# Tuning a helical minibinder against Pcc1

The starting design is a 63-residue minibinder that lays two helices against the transcription factor Pcc1 from Bacillariophycidae.

Target sequence: MSNKDNDQATDAYPYACDVKIAFPTATTADIALKVMQVDEEIGNRVRKTLSIDAADPKCLNVAFEAIDAKSLRVSVSSFYDFLVVSLKCFQEFDEEGTTTGA

Starting binder sequence: MSKETLEQMLKELLEAMNEALDEIVERVEKGDDSEEAIEEIKSAISEFNEKFTKIIQAWLSEQ

Backbone model:
Amino acid sequence: MSNKDNDQATDAYPYACDVKIAFPTATTADIALKVMQVDEEIGNRVRKTLSIDAADPKCLNVAFEAIDAKSLRVSVSSFYDFLVVSLKCFQEFDEEGTTTGA
Amino acid sequence: MSKETLEQMLKELLEAMNEALDEIVERVEKGDDSEEAIEEIKSAISEFNEKFTKIIQAWLSEQ
């Protein structure tokens, strides 16, 4: 019998990484949080937790936890790629749908 | 710097991260020490995130 009953998150997801992404404004960080929360995880290979940093509201904290190195690599790459695409689309929609110039 | 240039820089940075992580993953899958691999992955991602953040700052804030 293994000794994993005390430390389930650590034992189940040994490939973990935390990143902090600083945006120019708290509003942008909040937009990024909301947009990236619609990204769904498939299965139990990766767990991704997003939050605004308690000390700095322009910083988005992302915690990745994965069962293996490959799953971690795929999740991290997908996160950054999806973040870039989402921010680009949001900027283009905002410019065309809402007049920002006077 | 144009938005298109910053977007190309982001694409190239992501490709470089993918290549670095793929090499680490290949070593892990061939049986290398997983504790060392975790530290390498964390370090590589941290370095990319610092660069990514700087480009995002410029891309989103007109600088």

The structures and binding outcomes described here are computed predictions, not measurements.

Binder helix 1 follows a helical face of the target, with L14 on target Y80, M17 on target V76, and D22 in a salt bridge with target R73. Helix 2 runs beside a target strand, where binder N49 hydrogen-bonds to the backbone of target K20. Farther along, binder F52, I56, W59 and L60 cover a nonpolar patch that includes target I21, F23, L83, V84 and L87.

Each candidate mutates the current lead, the best binder so far, and is compared with it.

## 1. D22S, V25F, E29Y

With D22S, V25F and E29Y in place, predicted binding is far weaker than for the starting design, which remains the lead. Serine gives up the salt bridge to target R73, and phenylalanine keeps target A69 and K70 but loses R73. Binder N18 also leaves R73, while the new tyrosine finds no lasting partner. Stripping several contacts from one arginine may explain the loss.

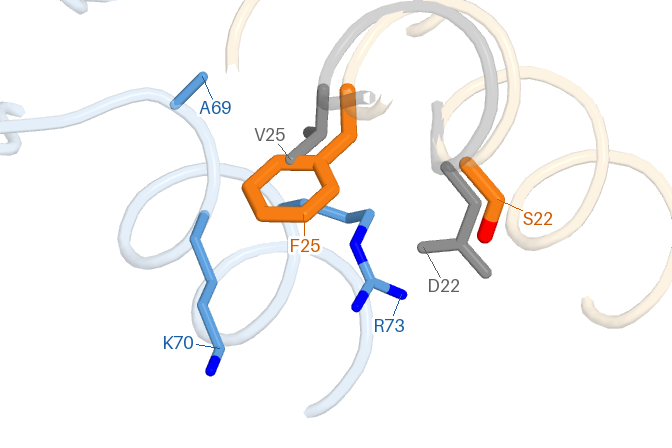
V25F and D22S are shown near target A69, K70 and R73, with old side chains gray, new ones orange and target residues blue. Only one of the repeated predictions is pictured each time, with dashes for its possible hydrogen bonds; the text counts only contacts that most of the models share.

## 2. N49S, I56L, L60Q

N49S, I56L and L60Q appear detrimental to predicted binding and are discarded. Serine seems too short to keep asparagine's hydrogen bonds to target K20 and Y80. Binder L56 trades target F23 for L87, and polar Q60 retains only target P24, losing L87 and Q91.

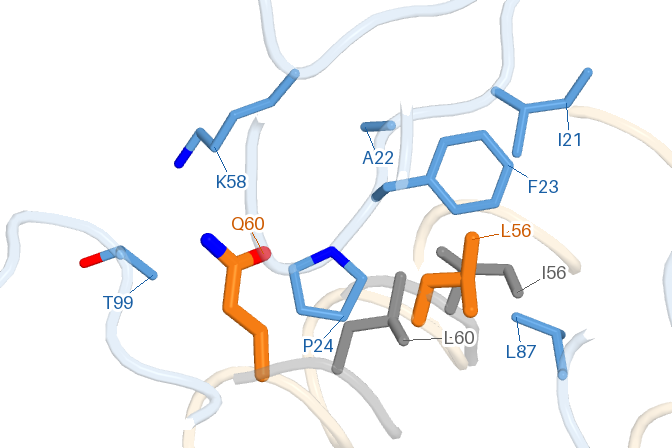
L60Q and I56L are shown near target F23, P24 and L87, with the old binder overlaid on the new pose.

## 3. N18D, I38L, T53N

The computed binding call for N18D, I38L and T53N is no change, so the lead stands. Binder N53 adds hydrogen bonds to the target backbone at K20 and A22, and L38 still rests on target Y15. Binder D18, however, puts a negative charge near target D81, and repulsion may offset the new bonds.

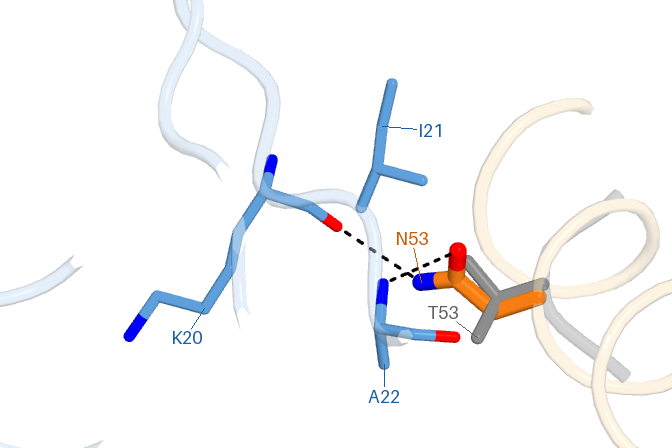
T53N is shown beside target K20, I21 and A22.

## 4. D22T, V28A, I56M

D22T, V28A and I56M yield a binder predicted to match the current lead, and are not kept. Methionine reaches target I21 and L87 as well as F23, while threonine loses the salt bridge to target R73 and alanine leaves target A69. Either the broader packing compensates, or those lost contacts matter little by themselves.

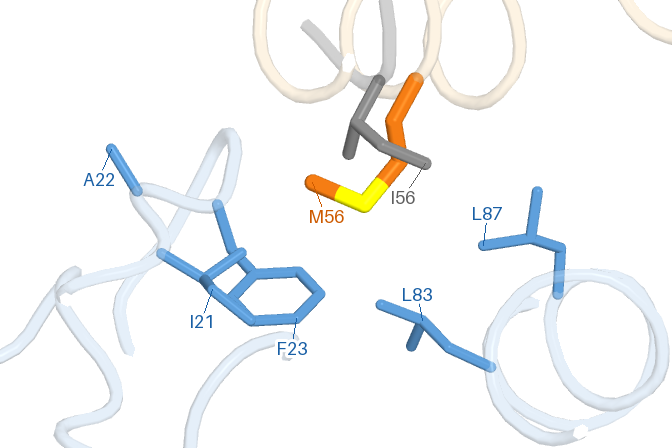
I56M is shown among target I21, F23 and L87.

## 5. E39R, S43K, T53N

With E39R, S43K and T53N in place, modelled binding is stronger, and this candidate becomes the current lead. Where threonine only packs against target A22, asparagine also contacts I21 and hydrogen-bonds to the K20 and A22 backbone. An amide, both donor and acceptor, suits an exposed strand edge. Binder R39 and K43 make no persistent target contact, but they change the overall charge, so N53 cannot take sole credit.

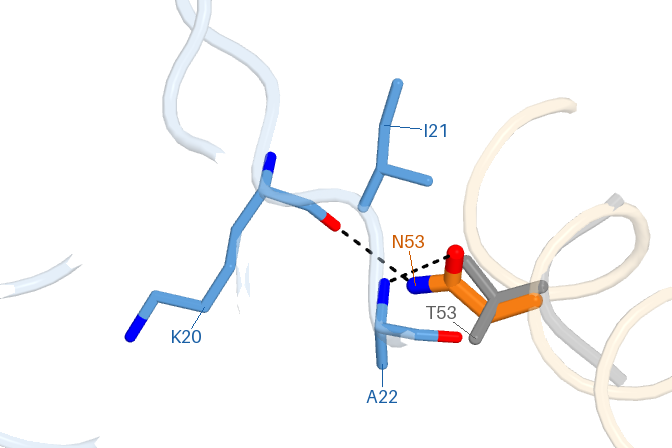
T53N is shown against target K20, I21 and A22.

## 6. K3T, I41V, Q57R

K3T, I41V and Q57R appear harmful to computed binding, leaving the lead unchanged. Threonine loses target Q91, and the smaller valine holds target L72 but releases Y15 and A69. Arginine forfeits glutamine's hydrogen bonds to the target backbone at A22 and F23, plausibly loosening the grip on the strand.

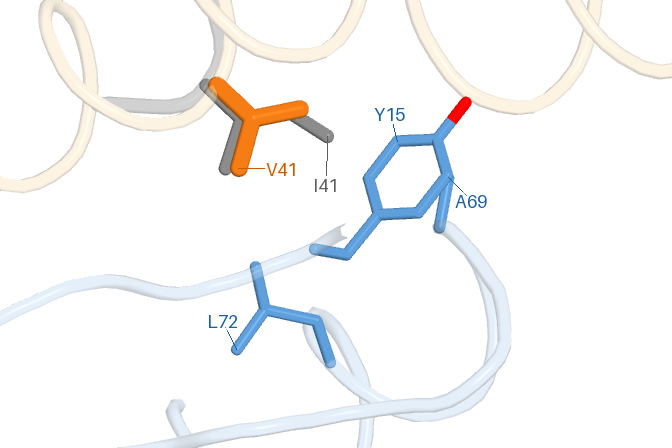
I41V is shown with target Y15, A69 and L72.

## 7. S34K, A37P, F52H

The predicted binding call for S34K, A37P and F52H is a loss, and all three are dropped. Histidine, smaller and more polar than phenylalanine, keeps target Y80 and L83 but loses I21 and V84. Binder positions 34 and 37 hardly engage the target before or after, although proline could disturb helix 2.

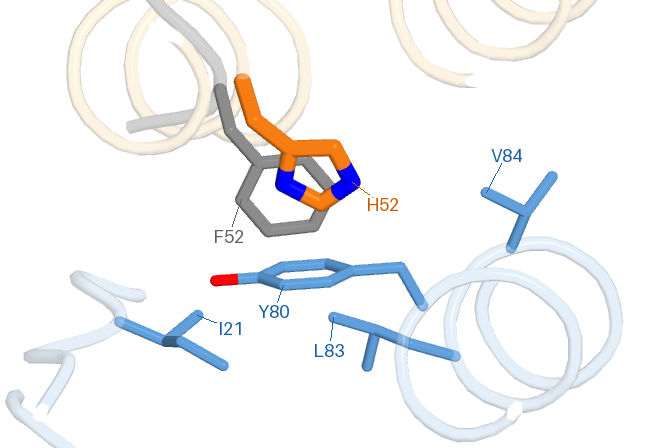
F52H is shown among target I21, Y80, L83 and V84.

## 8. I38K, F48W, N53L

I38K, F48W and N53L yield a binder expected to be looser, so the lead stays. Leucine's side chain cannot hydrogen-bond to the target strand, and tryptophan loses phenylalanine's contact with target Y80. Nearby binder F52 also sheds much of its packing. Lysine still meets target Y15 and adds P14, making it the less likely cause.

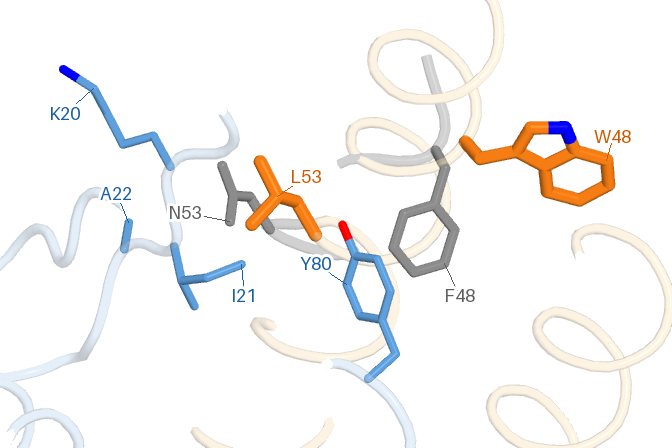
N53L and F48W are shown with target K20, I21, A22 and Y80.

## 9. L10F, I38V, L60A

With L10F, I38V and L60A in place, predicted binding is weaker, and the lead is retained. Phenylalanine gains packing against target V84 and L87, and valine keeps target Y15. Alanine, though, reaches only target P24, whereas leucine also covers F23, L87 and Q91. Uncovering that patch probably outweighs the gains.

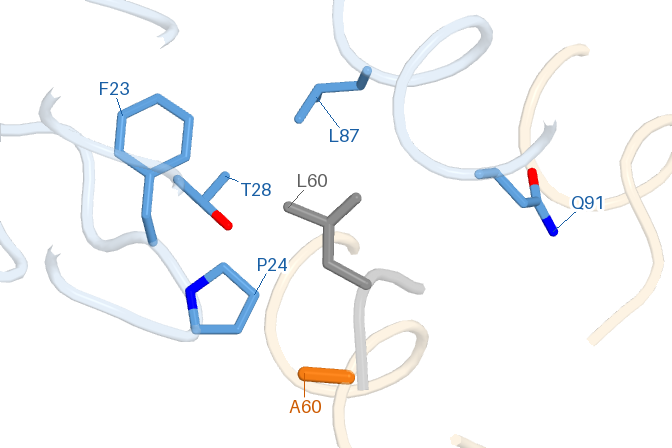
L60A is shown near target F23, P24, L87 and Q91.

## 10. D22E, S34P, N49Q

D22E, S34P and N49Q appear detrimental to modelled binding and are set aside. Glutamate loses the salt bridge to target R73. Glutamine keeps the bond to target K20 but loses the Y80 bond and V19 packing. Both preserve their functional group while adding one carbon, suggesting that reach matters. Proline, like the serine it replaces, only grazes target Y15.

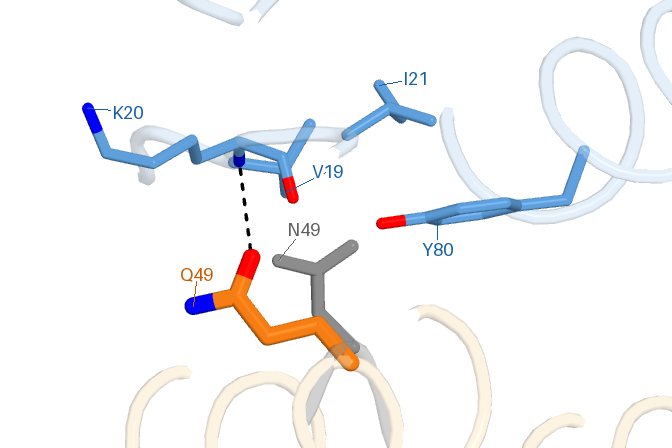
N49Q is shown beside target V19, K20 and Y80.

## 11. D22A, W59Y, L60K

The computed binding call for D22A, W59Y and L60K is a loss, so the lead holds. Tyrosine here keeps none of tryptophan's contacts with target V84, L87, K88 and Q91, and charged lysine retains only target P24. Alanine removes the salt bridge to target R73. Withdrawing two adjacent residues from the nonpolar patch is a plausible cause.

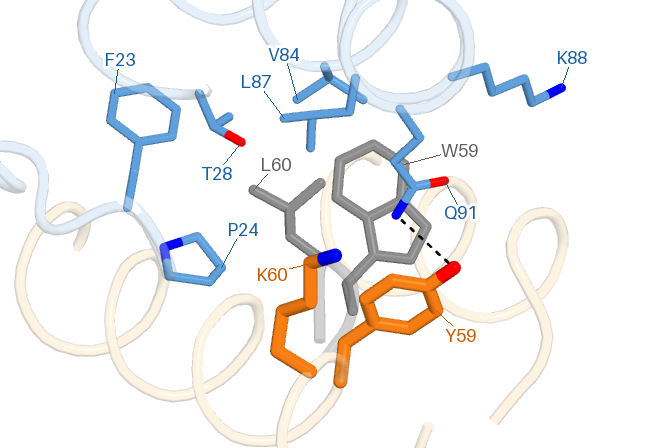
W59Y and L60K are shown near target P24, V84, L87 and Q91.

## 12. I38L, W59Y, E62L

I38L, W59Y and E62L yield a binder predicted to be tighter, which becomes the current lead. Binder L38 keeps target Y15, and Y59, now beside an intact L60, rests on target L87. Binder L62 hydrogen-bonds through its backbone to target Q91, while binder L10 and I56 gain packing on target V84 and L87, respectively. Tyrosine still makes fewer contacts than tryptophan, so the contacts only partly explain the gain.

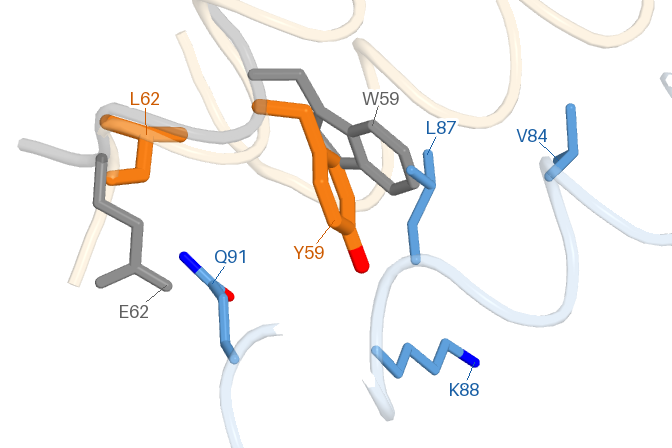
W59Y and E62L are shown with target V84, L87, K88 and Q91.

## 13. F48I, N53T, Y59V

With F48I, N53T and Y59V in place, modelled binding is far weaker, and none is kept. Isoleucine loses target Y80, threonine gives up the hydrogen bonds to the target strand, and valine exchanges packing on target L87 for a backbone bond to Q91. The large drop may reflect weakening helix 2's hold at several points together.

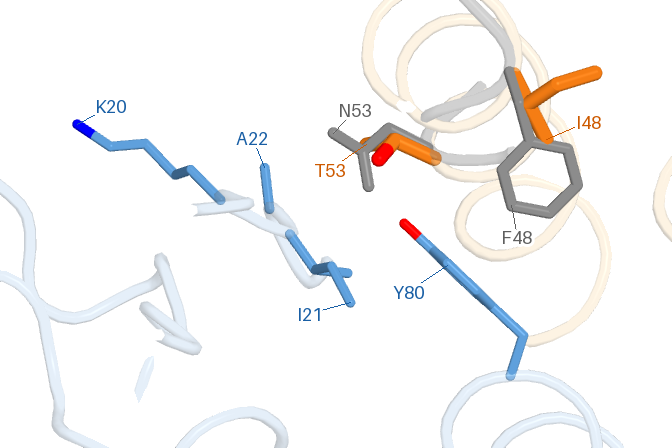
N53T and F48I are shown beside target K20, A22 and Y80.

## 14. K42I, Y59K, L60A

K42I, Y59K and L60A appear severely detrimental to predicted binding and are rejected. Isoleucine gains packing on target C17, but lysine makes no stable contact, and alanine touches only target P24 and F93. Binder positions 56, 59 and 60 all lose target L87, suggesting that its nonpolar cover matters.

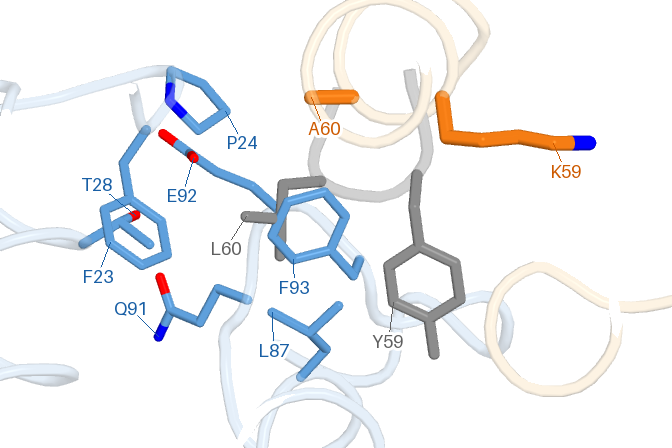
L60A and Y59K are shown near target F23, P24, L87 and F93.

## 15. I41E, I45Q, F48V

The modelled binding call for I41E, I45Q and F48V is a large loss, and the lead is unchanged. Glutamine keeps target C17 but loses V76, valine falls short of target Y80, and glutamate brings a charge close to target L72. Polar groups probably fit poorly against this hydrophobic surface, and may also destabilize the binder's own core.

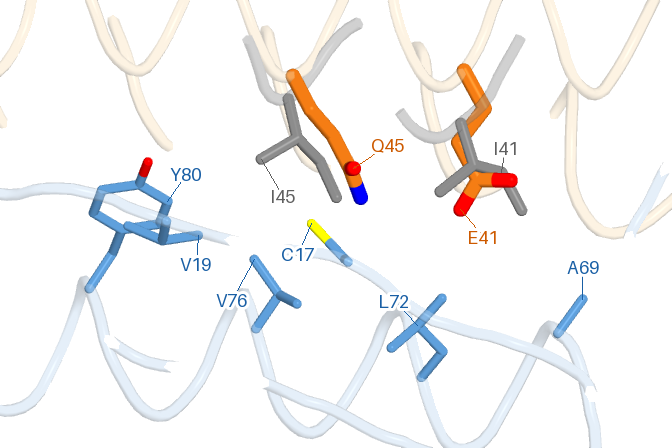
I45Q and I41E are shown with target C17, A69, L72 and V76.

## 16. L10E, S34N, F48Q

L10E, S34N and F48Q yield a binder predicted to be far looser, and are not adopted. Glutamate keeps target V84 and adds a salt bridge to K88, and asparagine gains a hydrogen bond to target Y15. Against this, glutamine loses target Y80, and binder L60 and L62 each lose a contact with target Q91. The new polar pairs apparently cannot make up for replacing two hydrophobic side chains.

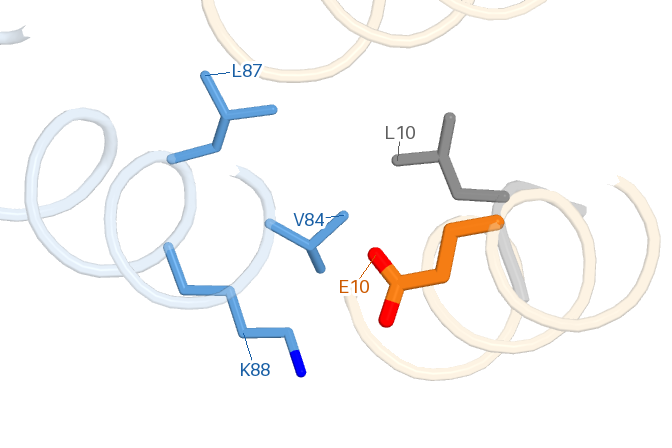
L10E is shown beside target V84, L87 and K88.

## The final design and what Pcc1 asks of a binder

The best design is candidate 12, with this sequence: MSKETLEQMLKELLEAMNEALDEIVERVEKGDDSEEALREIKKAISEFNEKFNKIIQAYLSLQ

It carries E39R, S43K and T53N from candidate 5, plus I38L, W59Y and E62L. It is predicted to bind far better than the start, with a confidently modelled interface.

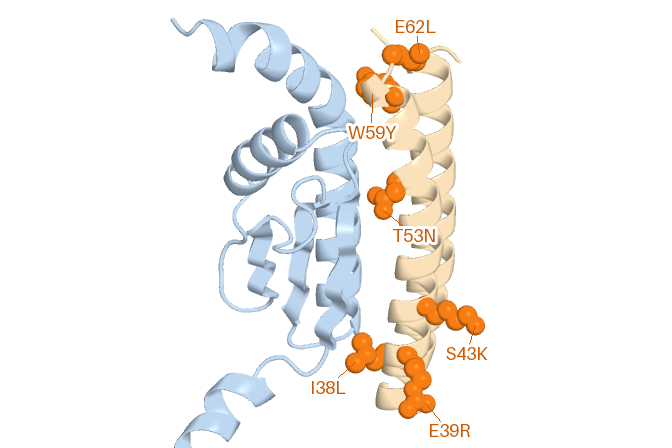
The final complex is shown with the target pale blue, the binder pale orange and side chains that differ from the start as orange spheres.

Because the mutations come in groups, preferences at single positions are inferences. Along the target strand, the predictions favor amides at binder N49, N53 and Q57, which hydrogen-bond to the backbone of target K20 and A22. Beside them, they favor a hydrophobic center, with binder I45 on target C17 and V76, and phenylalanines at 48 and 52 on target Y80.

Near the binder's C-terminus, they favor nonpolar I56, an aromatic residue at 59 and leucine at 60, together covering target F23, P24 and L87. Helix 1 surrounds target R73 with N18, L21, D22 and V25, although one candidate loses the salt bridge at no net predicted cost.

The predictions disfavor replacing binder F48, shrinking L60 or making it polar, changing the length of N49, and trading hydrophobic packing for extra polar contacts.